Reading the interface of a minibinder against an ester cyclase

The starting design was a 75-residue helical minibinder that rested on its target, an ester cyclase from Cytophagales (possibly a single domain of it), through its first helix and the loop that follows. All structures and binding changes here came from computational prediction, with nothing measured in the lab.

Target: MRTTHTSEQIVREFLLTVRSGKNPDKARDFMAGKVLAHQMNSENPQTVERTPQNYAAHVKEFVEMYGQFEFEITELIAQENKVYARWKQTGKHLTEIDGYSPTGLPLTEIASAVYRLENGKIVEYWIQIDRAGFDKQLQQANKN

Starting binder: SREELKQEILAVLKAILRAAIRAASGGVDSPSGYNTEEGQEKRPPLEKFFSKLSVDKLDALIAEAQAQIAFVESL

Predicted starting complex, target first:
Amino acid sequence: MRTTHTSEQIVREFLLTVRSGKNPDKARDFMAGKVLAHQMNSENPQTVERTPQNYAAHVKEFVEMYGQFEFEITELIAQENKVYARWKQTGKHLTEIDGYSPTGLPLTEIASAVYRLENGKIVEYWIQIDRAGFDKQLQQANKN
Amino acid sequence: SREELKQEILAVLKAILRAAIRAASGGVDSPSGYNTEEGQEKRPPLEKFFSKLSVDKLDALIAEAQAQIAFVESL
């Protein structure tokens, strides 16, 4: 490889290629063999180990749950080997989610993460997701 | 038939894979899987069973299921 990609470029391509559902099996091109995935939920913070394969499987599950969703990077800020990203994902409620029957209506996820890279690969990230807003969308679709 | 048997085997393997992925992924990198009593009551039995496995065992199960699906598809 003759061109060195910045951390910002690597994370942008990771998000648009893998996380977007376009080509999840490319995860190995962006992620180290083991990645620390910090789930920043204040009531139960935890760290999960991701591999490219289990991350790809995760994104494929999203495609089944939400269909071919729209994915938009709404912010991307890099400093040294860390990259902050914020995104909006809009798919459809196609399966039972958290006890709610499918409605076919739009569901939007807003989330952010800081990615840390070493040697051009993601090795660690801290993710936060607007779970309360997502759950409110599910609740409102099921009200009458 | 051989094709019908192949498809039945694939369906079983894919169901196992899905249950393992959902057991590993509840509330991870996802807005869903937020722990409510109603949601927990509706979880499929195999997914509930797999949720008691360690992360290492779940990852191994997922990798093995993927390998077996690929093998059966090649037949």
């Amino acid at each position: 490889m003759r061109t060195t990609h910045t951390s910002e470029q690597i994370v942008r391509e990771f998000l648009l290629t893998v996380r977007s559902g376009k080509n999840p099996d490319k995860a190995r091109d962006f992620m180290a063999g083991k990645v620390l995935a910090h789930q920043m939920n204040s009531e139960n913070p935890q760290t999960v180990e991701r591999t490219p394969q289990n991350y790809a499987a995760h994104v494929k599950e999203f495609v089944e749950m939400y269909g071919q969703f729209e994915f938009e990077i709404t912010e991307l800020i890099a400093q040294e080997n860390k990259v902050y990203a914020r995104w909006k994902q809009t798919g459809k409620h196609l399966t039972e989610i958290d006890g709610y029957s499918p409605t076919g209506l739009p569901l939007t996820e807003i989330a952010s993460a800081v990615y840390r890279l070493e040697n051009g690969k993601i090795v660690e990230y801290w993710i936060q997701i607007d779970r309360a807003g997502f759950d409110k969308q599910l609740q409102q679709a099921n009200k009458n | 038939s051989r094709e019908e048997l192949k498809q039945e085997i694939l369906a079983v393997l894919k169901a196992i894979l899905r249950a393992a992925i959902r057991a590993a992924s509840g509330g991870v990198d996802s807005p869903s899987g937020y722990n409510t009593e109603e949601g927990q009551e509706k979880r499929p039995p195999l997914e509930k069973f797999f949720s008691k496995l360690s992360v290492d065992k779940l990852d191994a199960l997922i990798a093995e299921a993927q390998a077996q699906i690929a093998f059966v598809e090649s037949l």

On the binder's first helix, Arg18 formed salt bridges with target Glu61 and Glu64, and Arg22 also paired with Glu61. In the loop, Val28 lay against target Gln39 and Val48, while Asp29 paired with Arg50 and hydrogen-bonded to Gln39, His58 and Tyr125. Binder Ser30 met target Phe62, Pro31 rested on Glu109, Ile129 and Phe134, and the Gly33 backbone bonded to Asp98. Each mutant was built on, and compared with, the best design so far, called the current lead.

The first mutant combined I21F, P31K and S32Y. Ile21 had grazed target Ala57 and Glu61, Pro31 had lain against Phe134 and its neighbours, and Ser32 had brushed Met65, Tyr66 and Ile97. The set was predicted to be harmful. No reliable pose emerged; extra bulk or the loss of proline's rigidity could have been responsible.

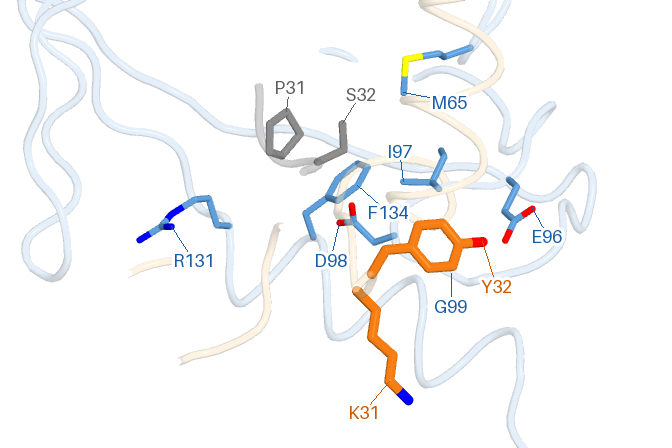
P31K and S32Y overlaid on the earlier pose near target Met65, Ile97 and Phe134, with old side chains gray, new ones orange and target residues blue. The close-ups each come from a single predicted structure, whose polar contacts are dashed; some don't hold up in repeat predictions, and the text doesn't count them.

Next came Y34Q and E38Y. Tyr34 had skimmed target Asp98 and Arg131, and Glu38 had no stable partner. The pair was predicted to be harmless but no improvement, and was not kept. Gln34 hydrogen-bonded to target Asn41 and lay against Arg131, Tyr38 found no partner, and binder Lys42 left target Gly99. New contacts alone did not guarantee a gain.

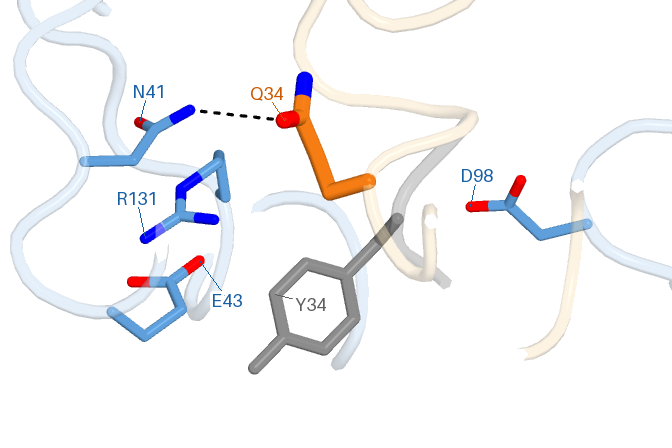
Y34Q beside target Asn41, Asp98 and Arg131.

The third mutant carried S32F and N35G. Ser32 had only skirted the patch around target Met65 and Ile97, and Asn35 had made no lasting contact. This was a predicted gain, and the mutant became the current lead. Phe32 nestled against target Phe62, Met65 and Ile97, Gly35 grazed Asp135, and binder Arg22 added a salt bridge to Glu96. Covering a hydrophobic patch with a ring was a plausible cause, although glycine may also have relaxed the loop.

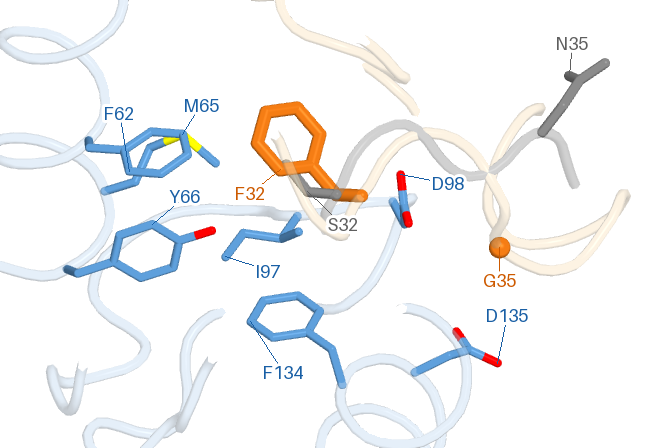
S32F and N35G with target Phe62, Met65, Ile97 and Asp135.

R18Y and E47D followed. Arg18 had formed a salt bridge with target Glu61, while Glu47 had sat near the like-charged Glu96. The modelled interaction got much weaker, and no dependable pose remained. Tyrosine could not supply a positive charge to the acidic target helix, and aspartate kept the negative charge at 47.

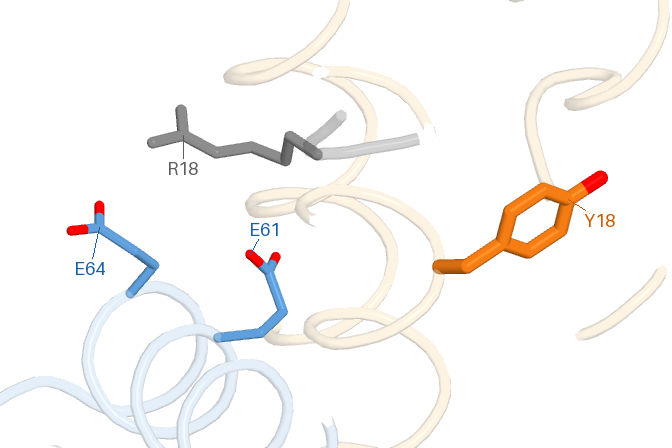
R18Y overlaid on the earlier pose beside target Glu61 and Glu64.

Another mutant joined I21S, S25Q and D59P. In the current lead, Ile21 leaned on target Ala57 and Glu61, Ser25 hydrogen-bonded to His58, and Asp59 lightly met Glu49 and Asn54. These mutations were predicted to diminish binding. Ser21 and Pro59 had no stable partners, Gln25 merely brushed His58, and binder Arg18 lost its salt bridge. Serine was probably too small to cover the surface, and proline may have disturbed the fourth helix.

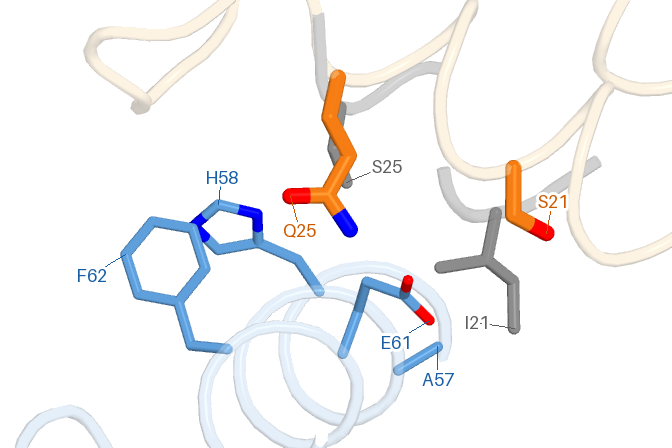
I21S and S25Q near target Ala57, His58 and Glu61.

I21E, D29T and G35T were then tried together. Ile21 had covered target Ala57 and Glu61, Asp29 had engaged Gln39, Arg50, His58 and Tyr125, and Gly35 had grazed Asp135. A large predicted loss followed, with no trustworthy pose. Glutamate at 21 would have faced another acid, and threonine at 29 could not have kept the salt bridge, so several explanations were open.

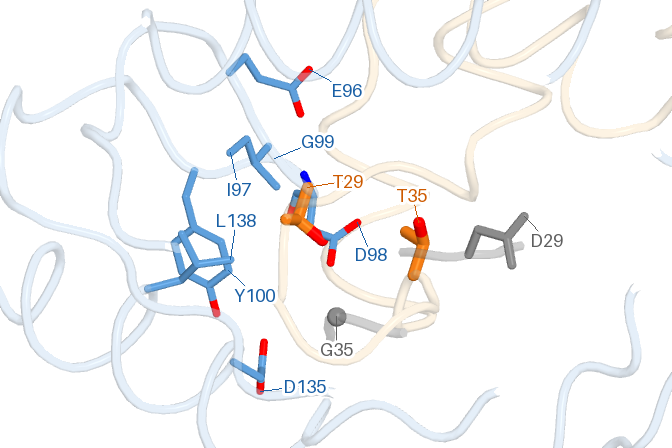
D29T and G35T overlaid on the earlier pose, with target Asp98, Asp135 and Leu138.

The seventh mutant paired V28L with R43G. Val28 had rested on target Gln39 and Val48, and Arg43 had only brushed Glu96 and Gly99. The pair was predicted to be very harmful, and the binder could not be placed with confidence. Leucine may have overfilled a space suited to valine, or glycine may have loosened the binder's own fold.

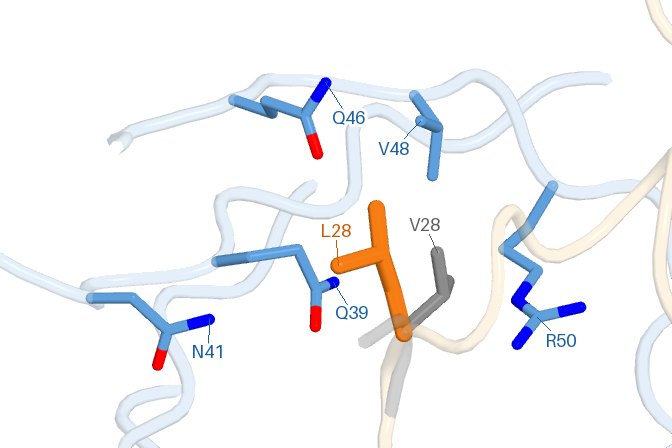
V28L among target Gln39, Gln46, Val48 and Arg50.

R18Y was next combined with V55I and D59Q. Arg18 had paired with target Glu61, Val55 had lain against Val48, and Asp59 had skimmed Glu49 and Asn54. Predicted binding fell sharply, leaving no reliable pose. A second loss with different companions cast suspicion on Tyr18 without isolating it.

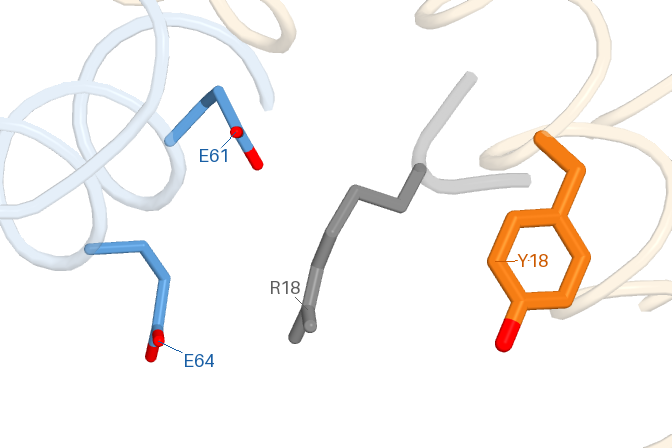
R18Y overlaid on the earlier pose, with target Glu61 and Glu64.

The ninth mutant brought together R22E, P31V and G33M. Arg22 had bridged to target Glu61 and Glu96 and touched Met65 and Thr95, Pro31 had rested on Glu109 and Phe134, and the Gly33 backbone had bonded to Asp98. The modelled interaction became far weaker, with no convincing pose. Reversing a charge between acidic partners was probably costly, and the loop had also lost both proline's stiffness and glycine's freedom to turn.

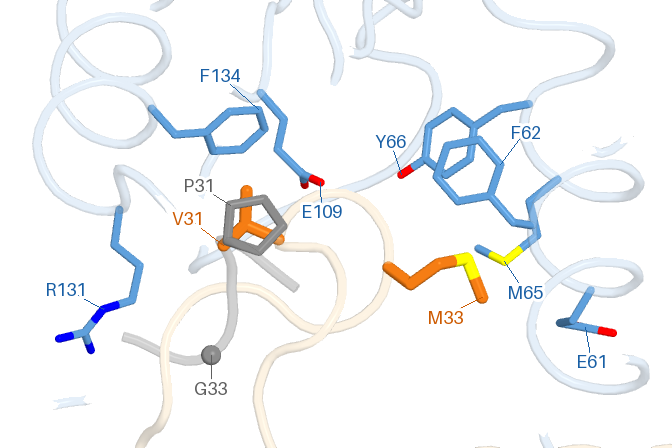
P31V and G33M with target Phe62, Glu109, Arg131 and Phe134.

R18Y was then paired with E47N, altering the residue bridged to target Glu61 and the acid near Glu96. This was a large predicted loss, again without a dependable pose. Removing the possible repulsion at 47 did not rescue the mutant, which strengthened the suspicion that tyrosine suited position 18 poorly.

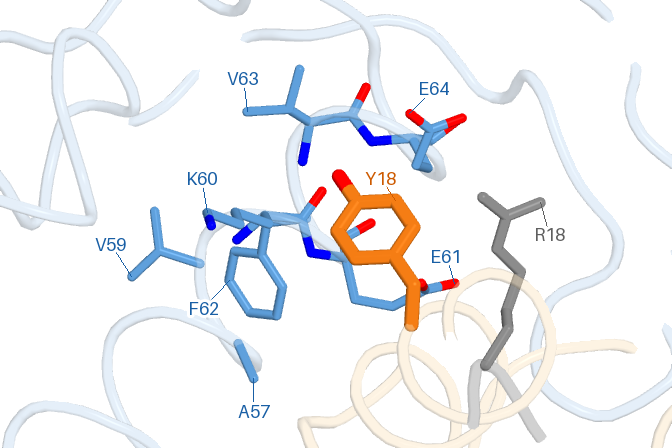
R18Y overlaid on the earlier pose near target Lys60, Glu61 and Glu64.

D29L and F32E came next. Asp29 had held the polar network around target Arg50 and Tyr125, and Phe32 had covered Phe62, Met65 and Ile97. The pair was predicted to be roughly neutral, so the current lead stayed. The binder shifted: Leu29 kept a backbone bond to target His58 and lay against Asp98, while Glu32 formed a salt bridge with Arg19, hydrogen-bonded to Tyr55 and met Trp87, Tyr125 and Ile127. The new acid seemed to compensate for the lost contacts, showing that neither Asp29 nor Phe32 was indispensable if the pose could change.

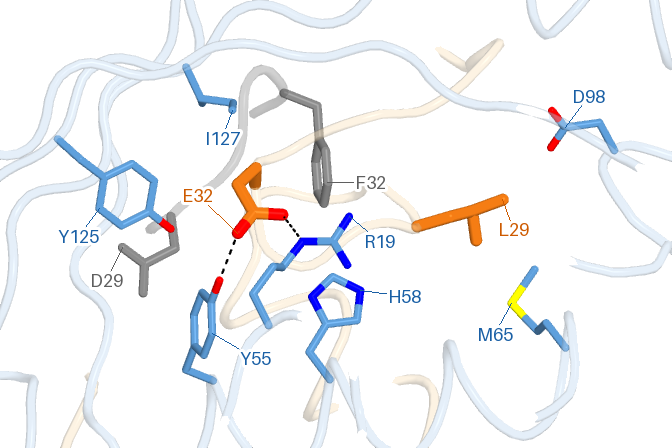
F32E and D29L, with the earlier binder overlaid on the new pose, among target Arg19, Tyr55, His58 and Asp98.

The twelfth mutant carried I21V and S51A. Ile21 had leaned on target Ala57 and Glu61, and Ser51 had no regular partner. The pair was predicted to boost binding greatly and became the current lead. In a shifted pose, Val21 lay against target Ala57 and His58, binder Ala24 met Asn54, Ser25 bonded to Arg50, and the Gly27 backbone bonded to Gln39. Arg18 gave up its salt bridge, and Arg22 left target Met65. The shorter side chain may have let the helix settle closer, though Ala51, still without a target contact, could have helped by stabilizing its own helix.

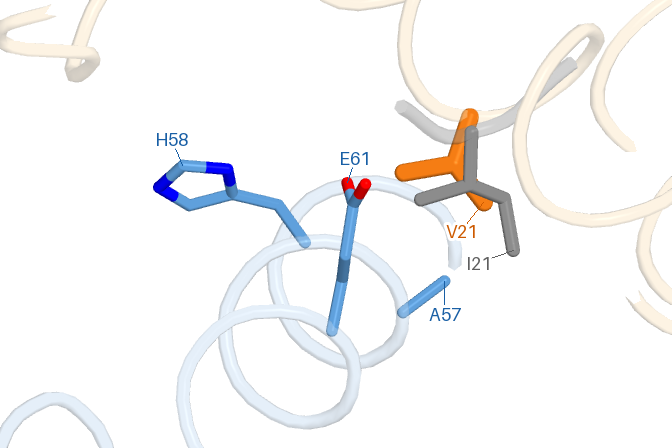
I21V beside target Ala57, His58 and Glu61.

D29M, E37H and I62Q followed. Asp29 had engaged target Arg50, His58 and Tyr125, Glu37 had touched Asn44 close to the acidic Glu43, and Ile62 had rested on Asn54. The set was predicted to diminish binding severely, and no reliable pose was found. Loss of the Asp29 salt bridge, this time with no new acid at 32, may have contributed, as may the polar residue at 62.

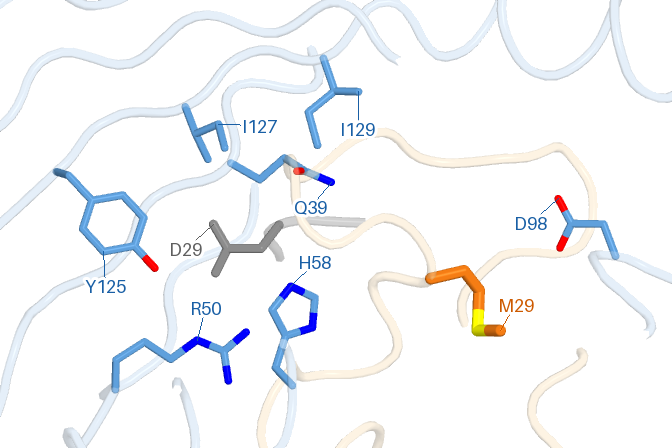
D29M overlaid on the earlier pose among target Arg50, His58 and Tyr125.

The next mutant combined V21T, G26N and E37R. Val21 had covered target Ala57 and His58, Gly26 had grazed Gln46 and Val48, and Glu37 had sat by Glu43 and Asn44. These mutations were predicted to be helpful and were carried forward. Thr21, similar in shape to valine, kept the same partners, Asn26 hydrogen-bonded to target Gln46, and Arg37 only brushed Glu43 and Asn44. The binder's Val28 backbone also bonded to Arg50, and the Gly35 backbone switched from Asn41 to Asn44. The added hydrogen bonding and relief of charge repulsion were both plausible causes.

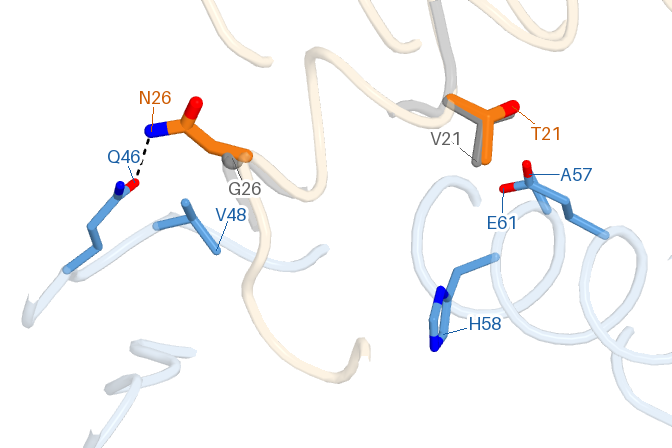
V21T and G26N with target Gln46, Val48, Ala57 and His58.

P31A and G33S were then introduced. Pro31 had rested on target Phe134, and the Gly33 backbone had bonded to Asp98. The result was a steep predicted loss with no credible pose. Since both replacements were small, a change in the loop's preferred shape seemed likelier than simple crowding.

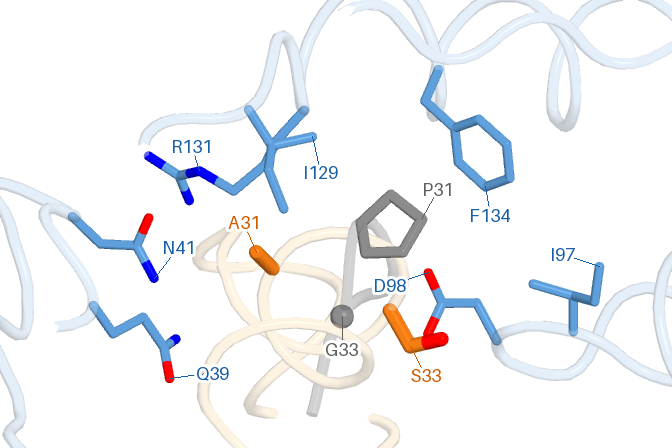
P31A and G33S near target Asp98, Arg131 and Phe134.

Another mutant paired G33Q with I62E. Gly33 had held its backbone bond to target Asp98, and Ile62 had lain against Asn54 and Ala57. The modelled interaction weakened greatly, leaving the pose uncertain. A side chain at 33 may have hindered the turn, while glutamate put a charge where a hydrophobic residue had sat.

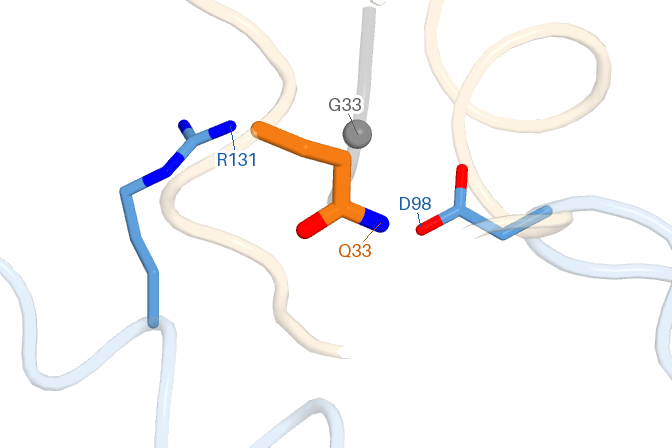
G33Q overlaid on the earlier pose beside target Asp98 and Arg131.

The seventeenth mutant carried R18D and I62V. Arg18 by now only grazed target Glu61, and Ile62 touched Asn54 and Ala57. The pair was predicted to be strongly harmful and gave no dependable pose. The light contact of Arg18 did little to explain this, but aspartate may have been repelled by target Glu61 and Glu64, and valine may have left a gap at 62.

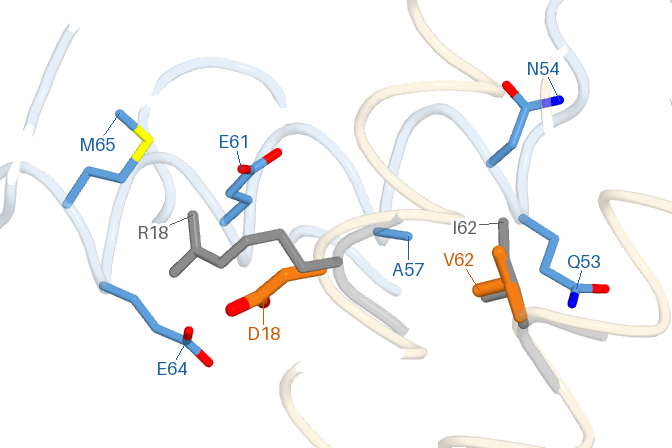
I62V and R18D overlaid on the earlier pose near target Asn54, Ala57, Glu61 and Glu64.

The best design overall was the fourteenth mutant, which differed from the start by I21T, G26N, S32F, N35G, E37R and S51A. Its interface was confidently modelled, and it was predicted to bind far better than the starting design.

Final binder: SREELKQEILAVLKAILRAATRAASNGVDSPFGYGTREGQEKRPPLEKFFAKLSVDKLDALIAEAQAQIAFVESL

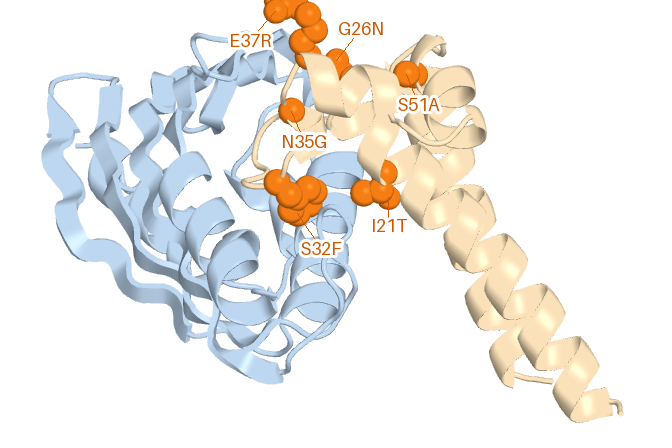
The whole final complex, with the target pale blue, the binder pale orange and side chains that differ from the start as orange spheres.

For this target, the predictions favored a compact, branched valine or threonine at binder position 21 against Ala57 and His58, with arginines at 18 and 22 toward the acidic surface around Glu61. In the loop they favored polar Ser25 and Asn26 for target Arg50 and Gln46, valine at 28 against Gln39 and Val48, aspartate at 29 for Arg50 and Tyr125, and phenylalanine at 32 on Phe62, Met65 and Ile97. Pro31 and Gly33 were best left alone, as every mutant that altered either was a predicted loss. On the binder's fourth helix, Val55 and Asp56 met target Lys34, Asp59 bonded to Thr51 and Asn54, and Ile62 covered Asn54 and Ala57.

The predictions argued against acids at binder positions 18, 21 and 22, tyrosine at 18, a bulky or very small residue at 21, and a shorter or polar replacement for Ile62. Because mutations always came in groups, these preferences remained inferences about individual positions.